The target is large ribosomal subunit protein uL29: MPKLKSDELRKLKDEELQEKLFELRAELVKLKSAAKRGTLRKETGKIRAIRRSIARIITLINERK

The starting binder is an antibody Fv, with a heavy and a light chain: VH: QVQLQESGPGLVKPSETLSLTCTVSGFSRSSGIFSWIRQPPGKGLEWIGYIFYGGSSNFHSPLKSRVTISVDTSKNQFSLKLSSVTAADTAVYYCAKGKPIALAGGDVGPFYFYWGQGTLVTVSS VL: DIQMTQSPSSLSASVGDRVTITCRASENINNGLAWYQQKQGKAPKLLLYAADKLEDGVPSRFSGSGSGTDYTLTISSLQPEDFATYFCQHSDPLQSTFGQGTKLEIK

The predicted pose of the binder on its target:
Amino acid sequence: MPKLKSDELRKLKDEELQEKLFELRAELVKLKSAAKRGTLRKETGKIRAIRRSIARIITLINERK
Amino acid sequence: QVQLQESGPGLVKPSETLSLTCTVSGFSRSSGIFSWIRQPPGKGLEWIGYIFYGGSSNFHSPLKSRVTISVDTSKNQFSLKLSSVTAADTAVYYCAKGKPIALAGGDVGPFYFYWGQGTLVTVSS
Amino acid sequence: DIQMTQSPSSLSASVGDRVTITCRASENINNGLAWYQQKQGKAPKLLLYAADKLEDGVPSRFSGSGSGTDYTLTISSLQPEDFATYFCQHSDPLQSTFGQGTKLEIK
Repeated sequence: MPKLKSDELRKLKDEELQEKLFELRAELVKLKSAAKRGTLRKETGKIRAIRRSIARIITLINERK
Repeated sequence: QVQLQESGPGLVKPSETLSLTCTVSGFSRSSGIFSWIRQPPGKGLEWIGYIFYGGSSNFHSPLKSRVTISVDTSKNQFSLKLSSVTAADTAVYYCAKGKPIALAGGDVGPFYFYWGQGTLVTVSS
Repeated sequence: DIQMTQSPSSLSASVGDRVTITCRASENINNGLAWYQQKQGKAPKLLLYAADKLEDGVPSRFSGSGSGTDYTLTISSLQPEDFATYFCQHSDPLQSTFGQGTKLEIK
């Protein structure tokens, strides 16, 4: 799972941001599936962190429009 | 001008591990979606799996227990290991670089804009 | 997993013909589909992605249409260099599936 901070994300080109967004969304799908199977507590924390990263990337994409 | 080139042994014995490397050039180092796709002689294409530059991966379900895909970011390489091979694993193996596509209804893809030339791997005693 | 069924499996046509190849998904794939051309002995080449988007450098005689489960590749006027095998592909974050292919031959 990639762990990029705001400053690192700002260095990415638009195409790279789209690829990171896709990667995080794919990981979110996998984690939600695993949480349903009984590792819910640990996966909930990861899910929240990924959602925050997704929101940050969407904000950056929109700022560049 | 992204370019991909497969390398590795062309002959593998049954029950052993098939191991291939894809070298990528003309590419940014901060992201990417890289896939292995194979084609048995005279047959169609079969997706094996992909890996993100960051190391997260997804695999074709029937192959999942036998497949490892990894990235070496220092060499701009990604690799395939397929364990316990049989004659059914004889194929041309392609590496490819994909892109996701943003649509109003959600993202789709990845779709493979860049392909290596392919390498034949034969599984034979 | 999602299955992709192409039809026809093979097709004979003449230069100048309009050619249509179809691909049906086992469930709605929301335009998560691409078309590839493969000439004998070579890697596949992307023609269209996201159902109807033409890749750079691909002639405008190639077009894609469809939605939901049913998708179509059309070649409006067949050229000699278009004789090849064509594959559709569904792709989403978790999985990817190719159709079995359509071989397009000279009549």

The starting site is a helical stretch of the target, from Glu15 to Lys30. Phe22, Ala26 and Val29 offer nonpolar surface, flanked by glutamates and by Arg25 and Lys30. Numbering is sequential along each chain. All structures and outcomes here are computed, and none has been tested experimentally.

## Mutant 1

Heavy-chain Gly32 hydrogen-bonds through its backbone to target Glu19, and Gly109 grazes target Phe22. What does heavy-chain G32W/G109R do?

Prediction: Affinity is lower. Both contacts persist and others appear, but heavy-chain Ser28 and Ser31 lose their hold on target Glu16 and Glu19. The added bulk may shift CDR-H1.

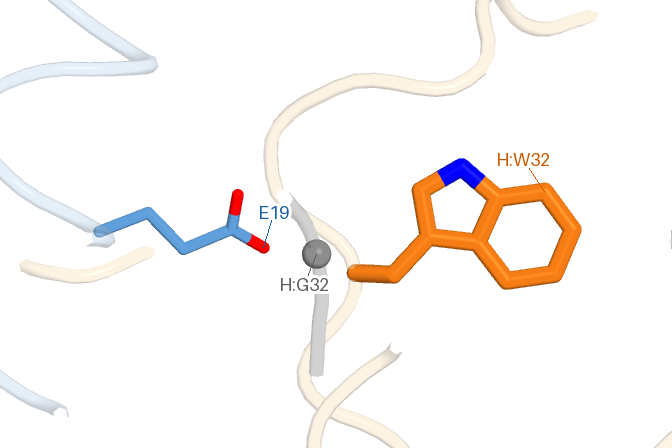
Heavy-chain G32W beside target Glu19, with the old side chain gray, the new one orange and the target blue. These views use one predicted model apiece and draw its polar contacts as dashes; the text goes by what most predictions agree on, which may be fewer bonds.

## Mutant 2

Heavy-chain Phe52 packs against target Phe22, Glu23 and Ala26, while Ser30, Gly98 and Gly109 make only glancing contacts. How does heavy-chain S30E/F52N/G98E/G109Q compare?

Prediction: The mutant is expected to bind more weakly. Asn52 hydrogen-bonds to Glu23 but leaves Phe22 and Ala26, and the other new residues make no steady contact. Lost aromatic packing and extra acid near target glutamates could both hurt.

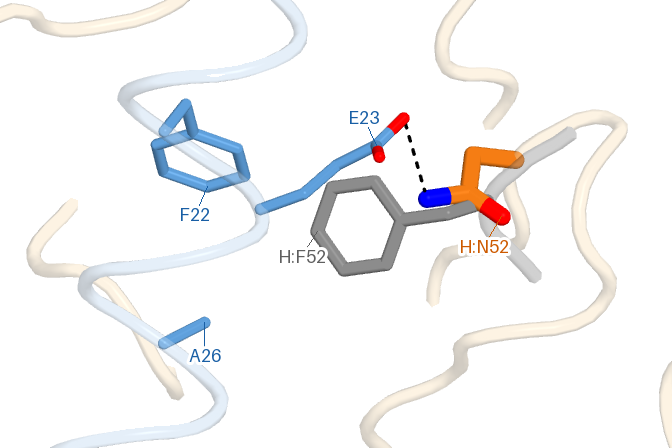
Heavy-chain F52N with target Phe22, Glu23 and Ala26.

## Mutant 3

Heavy-chain Ser28 hydrogen-bonds to target Glu16, and Ser30 brushes target Leu12 and Lys20. What follows from heavy-chain S28R/S30T?

Prediction: Affinity is essentially unchanged. Arg28 only skims Glu16, forming no salt bridge, and Thr30 stays peripheral. The Ser28 hydrogen bond seems dispensable.

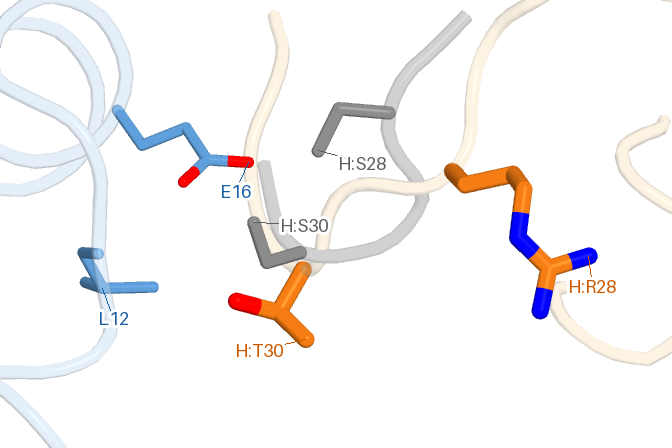
Heavy-chain S28R/S30T with target Leu12 and Glu16.

## Mutant 4

Heavy-chain Ser28 and Ser31 contact target Glu16, and Ser31 also bonds to Glu19. Heavy-chain Ile33 and Asp107 lie against target Phe22, with Asp107 salt-bridged to Arg25. How does heavy-chain S28T/S31E/I33L/D107V fare?

Prediction: The substitutions diminish modelled binding. Glu31 pairs with target Lys20, Leu33 keeps Phe22, and Val107 packs against target Leu21 and Phe22. These contacts apparently cannot offset the lost polar bonds and the separation of heavy-chain Phe52 from target Ala26.

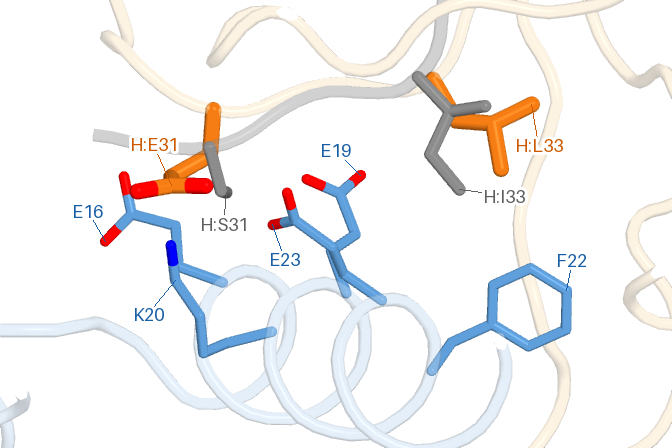
Heavy-chain S31E/I33L with target Glu16, Glu19, Lys20, Phe22 and Glu23.

## Mutant 5

In CDR-H3, heavy-chain Pro100 rests on target Glu19 and Phe22, while Ala102 just reaches target Gln18. What is the effect of heavy-chain P100A/A102L?

Prediction: The pair is predicted to boost binding and becomes the current lead. Ala100 retains Phe22, and Leu102 packs against target Gln18, Leu21 and Phe22. Burying more nonpolar surface plausibly outweighs the salt bridges lost by heavy-chain Lys97 and Lys99, though neither substitution is tested alone.

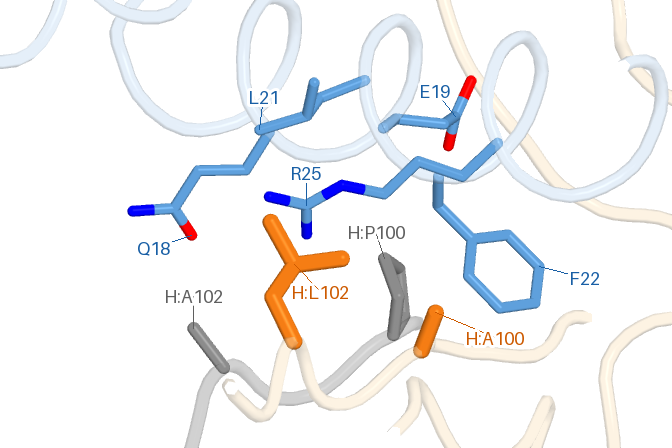
Heavy-chain P100A/A102L with target Gln18, Glu19, Leu21, Phe22 and Arg25.

## Mutant 6

Heavy-chain Ser28 and Gly32 bond to target Glu16 and Glu19, respectively. Heavy-chain Pro110 and light-chain Pro93 meet target Phe22, the latter also Ala26. What happens with heavy-chain S28L/G32E/P110F plus light-chain P93L?

Prediction: Affinity is far lower, and no reliable bound arrangement emerges. Crowding around Phe22 or repulsion between Glu32 and Glu19 is possible, but neither can be confirmed.

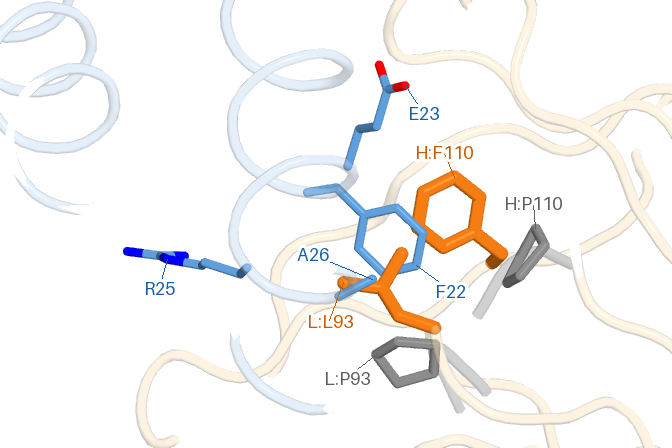
Light-chain P93L and heavy-chain P110F, overlaid on the earlier pose, with target Phe22, Glu23, Arg25 and Ala26.

## Mutant 7

Heavy-chain Ser31 touches target Glu16, Ser56 and Asn58 hydrogen-bond to target Glu23 and Lys30 respectively, and Val108 grazes target Phe22. Where does heavy-chain S31K/S56R/N58Y/V108T leave binding?

Prediction: Computed binding is weaker. Arg56 forms salt bridges with target Glu23 and Glu27, and Tyr58 reaches Ala26 and Glu27, while Lys31 and Thr108 hardly engage. However, heavy-chain Leu102 loses target Gln18 and Asp107 loses Phe22, suggesting that gains in CDR-H2 come at the expense of CDR-H3.

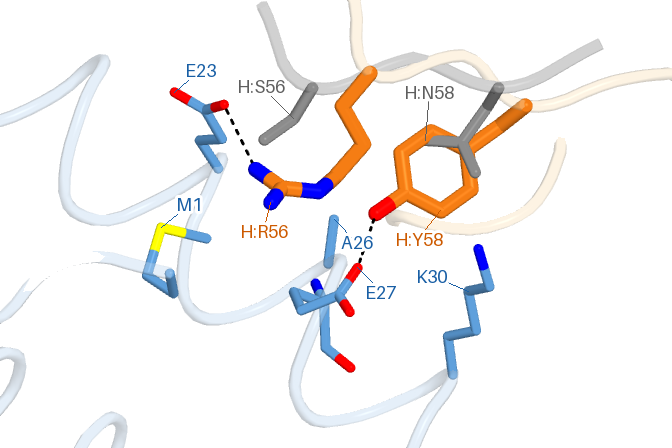
Heavy-chain S56R/N58Y with target Met1, Glu23, Ala26, Glu27 and Lys30.

## Mutant 8

Heavy-chain Ile33, Ala100 and Leu102 all pack against target Phe22, and light-chain Leu94 covers target Val29 and Lys30. What comes of heavy-chain I33V/A100V/L102R plus light-chain L94N?

Prediction: Modelled affinity falls steeply, with no trustworthy pose. Placing charged or polar groups where leucines covered nonpolar surface is a plausible cause.

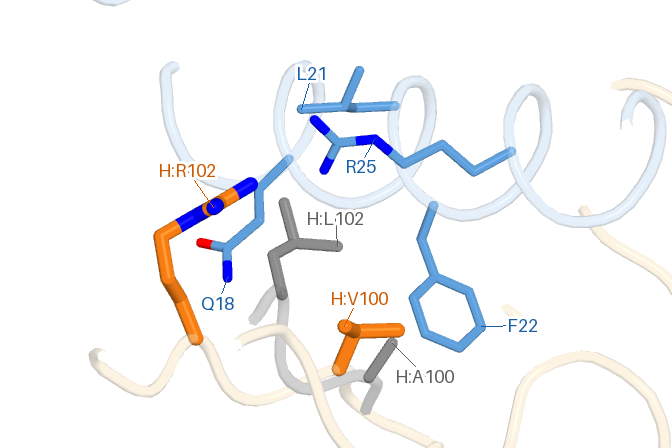
Heavy-chain A100V/L102R with target Gln18, Leu21, Phe22 and Arg25.

## Mutant 9

Heavy-chain Ser31 and Gly32 contact target Glu16 and Glu19, and Asp107 meets target Phe22 and Arg25. Light-chain Leu94 lies on target Val29 and Lys30. How does heavy-chain S31G/G32P/D107L plus light-chain L94Y perform?

Prediction: It is predicted to bind much more weakly, and its placement is uncertain. Proline lacks an amide hydrogen and restricts the backbone, so it might disrupt the Glu19 bond, though the other substitutions could contribute.

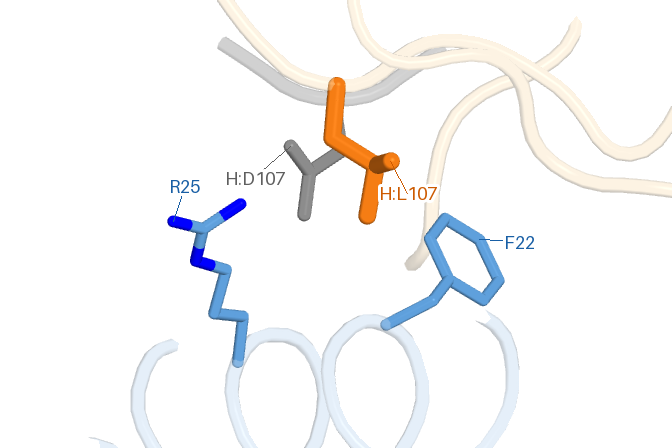
Heavy-chain D107L, overlaid on the earlier pose, with target Phe22 and Arg25.

## Mutant 10

Heavy-chain Gly54 and Ile101 have no steady target contact. Heavy-chain Pro110 and light-chain Pro93 border target Phe22, with Pro93 also on Ala26. What does heavy-chain G54S/I101V/P110L plus light-chain P93A change?

Prediction: Affinity is higher, making this the current lead. Ser54 takes over the hydrogen bond to target Glu23 from heavy-chain Ser56, and Val101 brushes target Gln18. Leu110 keeps Phe22, Ala93 adds target Arg25, and heavy-chain Tyr50 joins the packing on Phe22. Together, the substitutions may let the loops settle more closely around the helix.

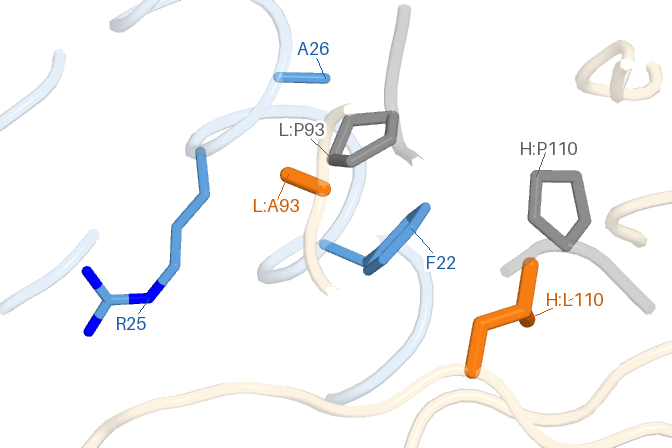
Light-chain P93A and heavy-chain P110L with target Phe22, Arg25 and Ala26.

## Mutant 11

Heavy-chain Gly32 and Ser57 make backbone bonds to target Glu19 and Lys30, respectively. Heavy-chain Lys99 packs against target Glu15, and Val101 skims Gln18. What is expected of heavy-chain G32R/S57T/K99M/V101I?

Prediction: Binding stays about level in the model, and the current lead is kept. Both backbone bonds survive, Arg32 adds packing on Glu19, and Met99 and Ile101 behave like their predecessors. Backbone contacts can evidently tolerate some side-chain changes.

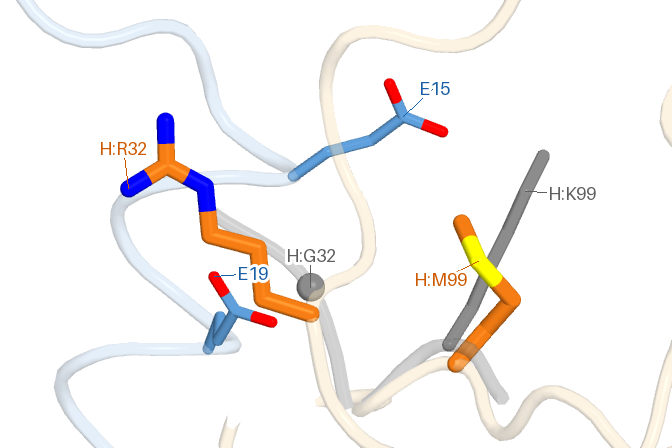
Heavy-chain G32R/K99M with target Glu15 and Glu19.

## Mutant 12

In the current lead, heavy-chain Ser31 grazes target Glu19, Phe34 and Asp107 lack steady contacts, and light-chain Leu94 touches target Val29. What results from heavy-chain S31K/F34W/D107R plus light-chain L94A?

Prediction: This mutant is predicted to bind more tightly and becomes the current lead. Lys31 makes a backbone bond to Glu19, Ala94 keeps Val29, Trp34 makes no steady contact, and Arg107 just reaches target Arg25. Heavy-chain Ser30 now hydrogen-bonds to target Glu15, and Lys99 regains its salt bridge there. A firmer grip on this acidic end may explain the gain, but S31K also appears in the weaker mutant 7 and cannot be credited alone.

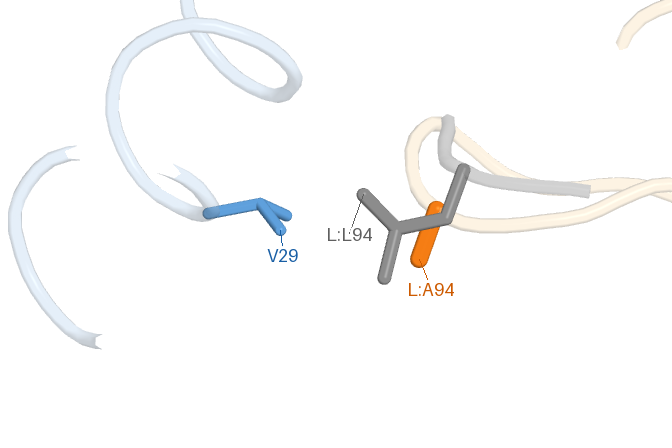
Light-chain L94A with target Val29.

## Mutant 13

Heavy-chain Gly32 bonds to target Glu19, Ala100 packs against target Gln18 and Phe22, and Leu102 now reaches target Gln18, Ile58 and Ile61. Light-chain Ala94 sits on target Val29. How does heavy-chain G32H/A100M/L102M plus light-chain A94M compare?

Prediction: Expected affinity drops sharply, and no dependable complex forms. The methionines preserve nonpolar character, so shape may be the problem, particularly in the space Ala100 occupies.

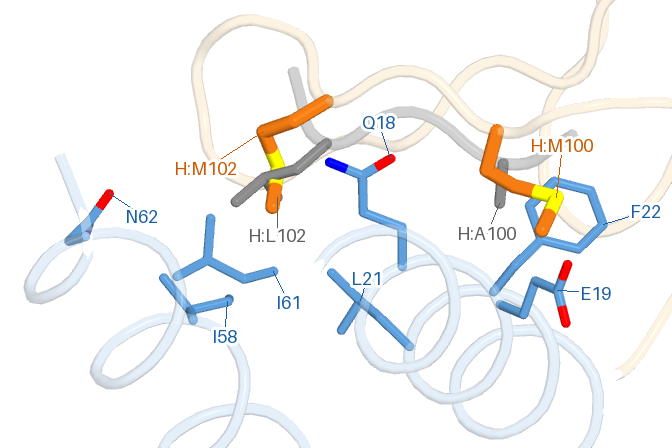
Heavy-chain A100M/L102M with target Gln18, Glu19, Leu21, Phe22, Ile58, Ile61 and Asn62.

## Mutant 14

Heavy-chain Gly32, Ser57 and Gly106 make backbone bonds to target Glu19, Lys30 and Arg25, respectively, and Arg107 grazes Arg25. What does heavy-chain G32S/S57V/G106A/R107I do?

Prediction: The set is predicted to diminish binding. Val57 and Ala106 keep their bonds, but Ser32 loses its own and Ile107 has no steady contact. Heavy-chain Ser56 and Lys99 also lose their bonds to target Lys30 and Glu15, so the polar anchors probably loosen at both ends.

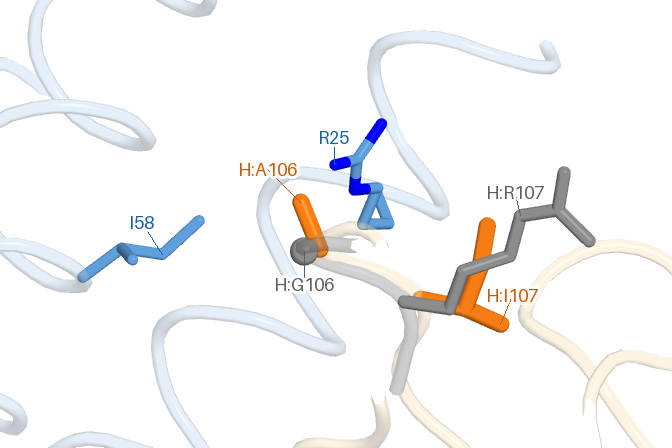
Heavy-chain G106A/R107I with target Arg25 and Ile58.

## Mutant 15

Heavy-chain Phe52 covers target Phe22, Glu23 and Ala26, Lys99 pairs with target Glu15, and Leu102 packs against target Gln18, Ile58 and Ile61. Light-chain Ala94 touches target Val29. What follows from heavy-chain F52Y/K99R/L102S plus light-chain A94L?

Prediction: Affinity is much lower. Tyr52 bonds to the Glu23 backbone but leaves Ala26, Arg99 keeps the salt bridge, and Leu94 widens its contact. Ser102 hydrogen-bonds to Gln18 but abandons both isoleucines, a likely cost. Heavy-chain Lys31 also loses target Glu19, and light-chain Ala93 loses Phe22.

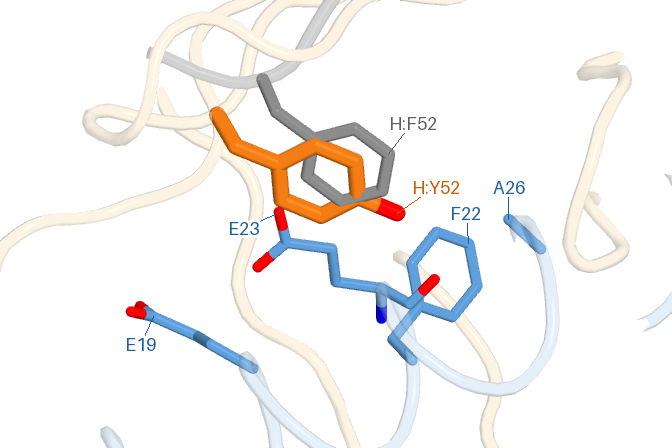
Heavy-chain F52Y with target Glu19, Phe22, Glu23 and Ala26.

## What the target wants

Mutant 12 is the best design overall, with a confidently modelled interface and far higher predicted affinity than the start. It carries heavy-chain S31K/F34W/G54S/P100A/I101V/A102L/D107R/P110L and light-chain P93A/L94A.

Its sequence is: VH: QVQLQESGPGLVKPSETLSLTCTVSGFSRSKGIWSWIRQPPGKGLEWIGYIFYSGSSNFHSPLKSRVTISVDTSKNQFSLKLSSVTAADTAVYYCAKGKAVLLAGGRVGLFYFYWGQGTLVTVSS VL: DIQMTQSPSSLSASVGDRVTITCRASENINNGLAWYQQKQGKAPKLLLYAADKLEDGVPSRFSGSGSGTDYTLTISSLQPEDFATYFCQHSDAAQSTFGQGTKLEIK

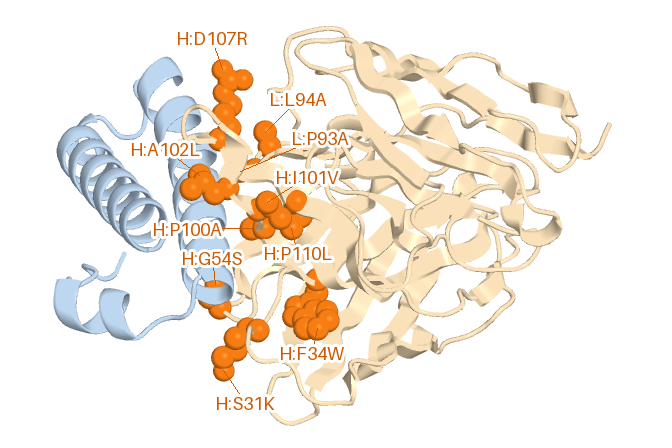
The final complex, with the target pale blue, the binder pale orange and the side chains that differ from the start as orange spheres.

The predictions favor a nonpolar enclosure around target Phe22, built from heavy-chain Ile33, Tyr50, Phe52, Val108 and Leu110, with small alanines at heavy-chain 100 and light-chain 93. They favor leucine at heavy-chain 102, reaching target Ile58 and Ile61, while alanine at light-chain 94 suffices for target Val29.

Around this core, they favor polar anchors: heavy-chain Ser30 and Lys99 to target Glu15, the backbone at heavy-chain 31 and 32 to Glu19, Ser54 to Glu23, Gly106 to Arg25, and Ser56 and Ser57 to Lys30.

They disfavor polar replacements at heavy-chain 52 and 102, bulkier replacements for Ala100, and added acid in CDR-H1, although each is seen only alongside other substitutions. New salt bridges or hydrogen bonds do not appear to repay the loss of core packing.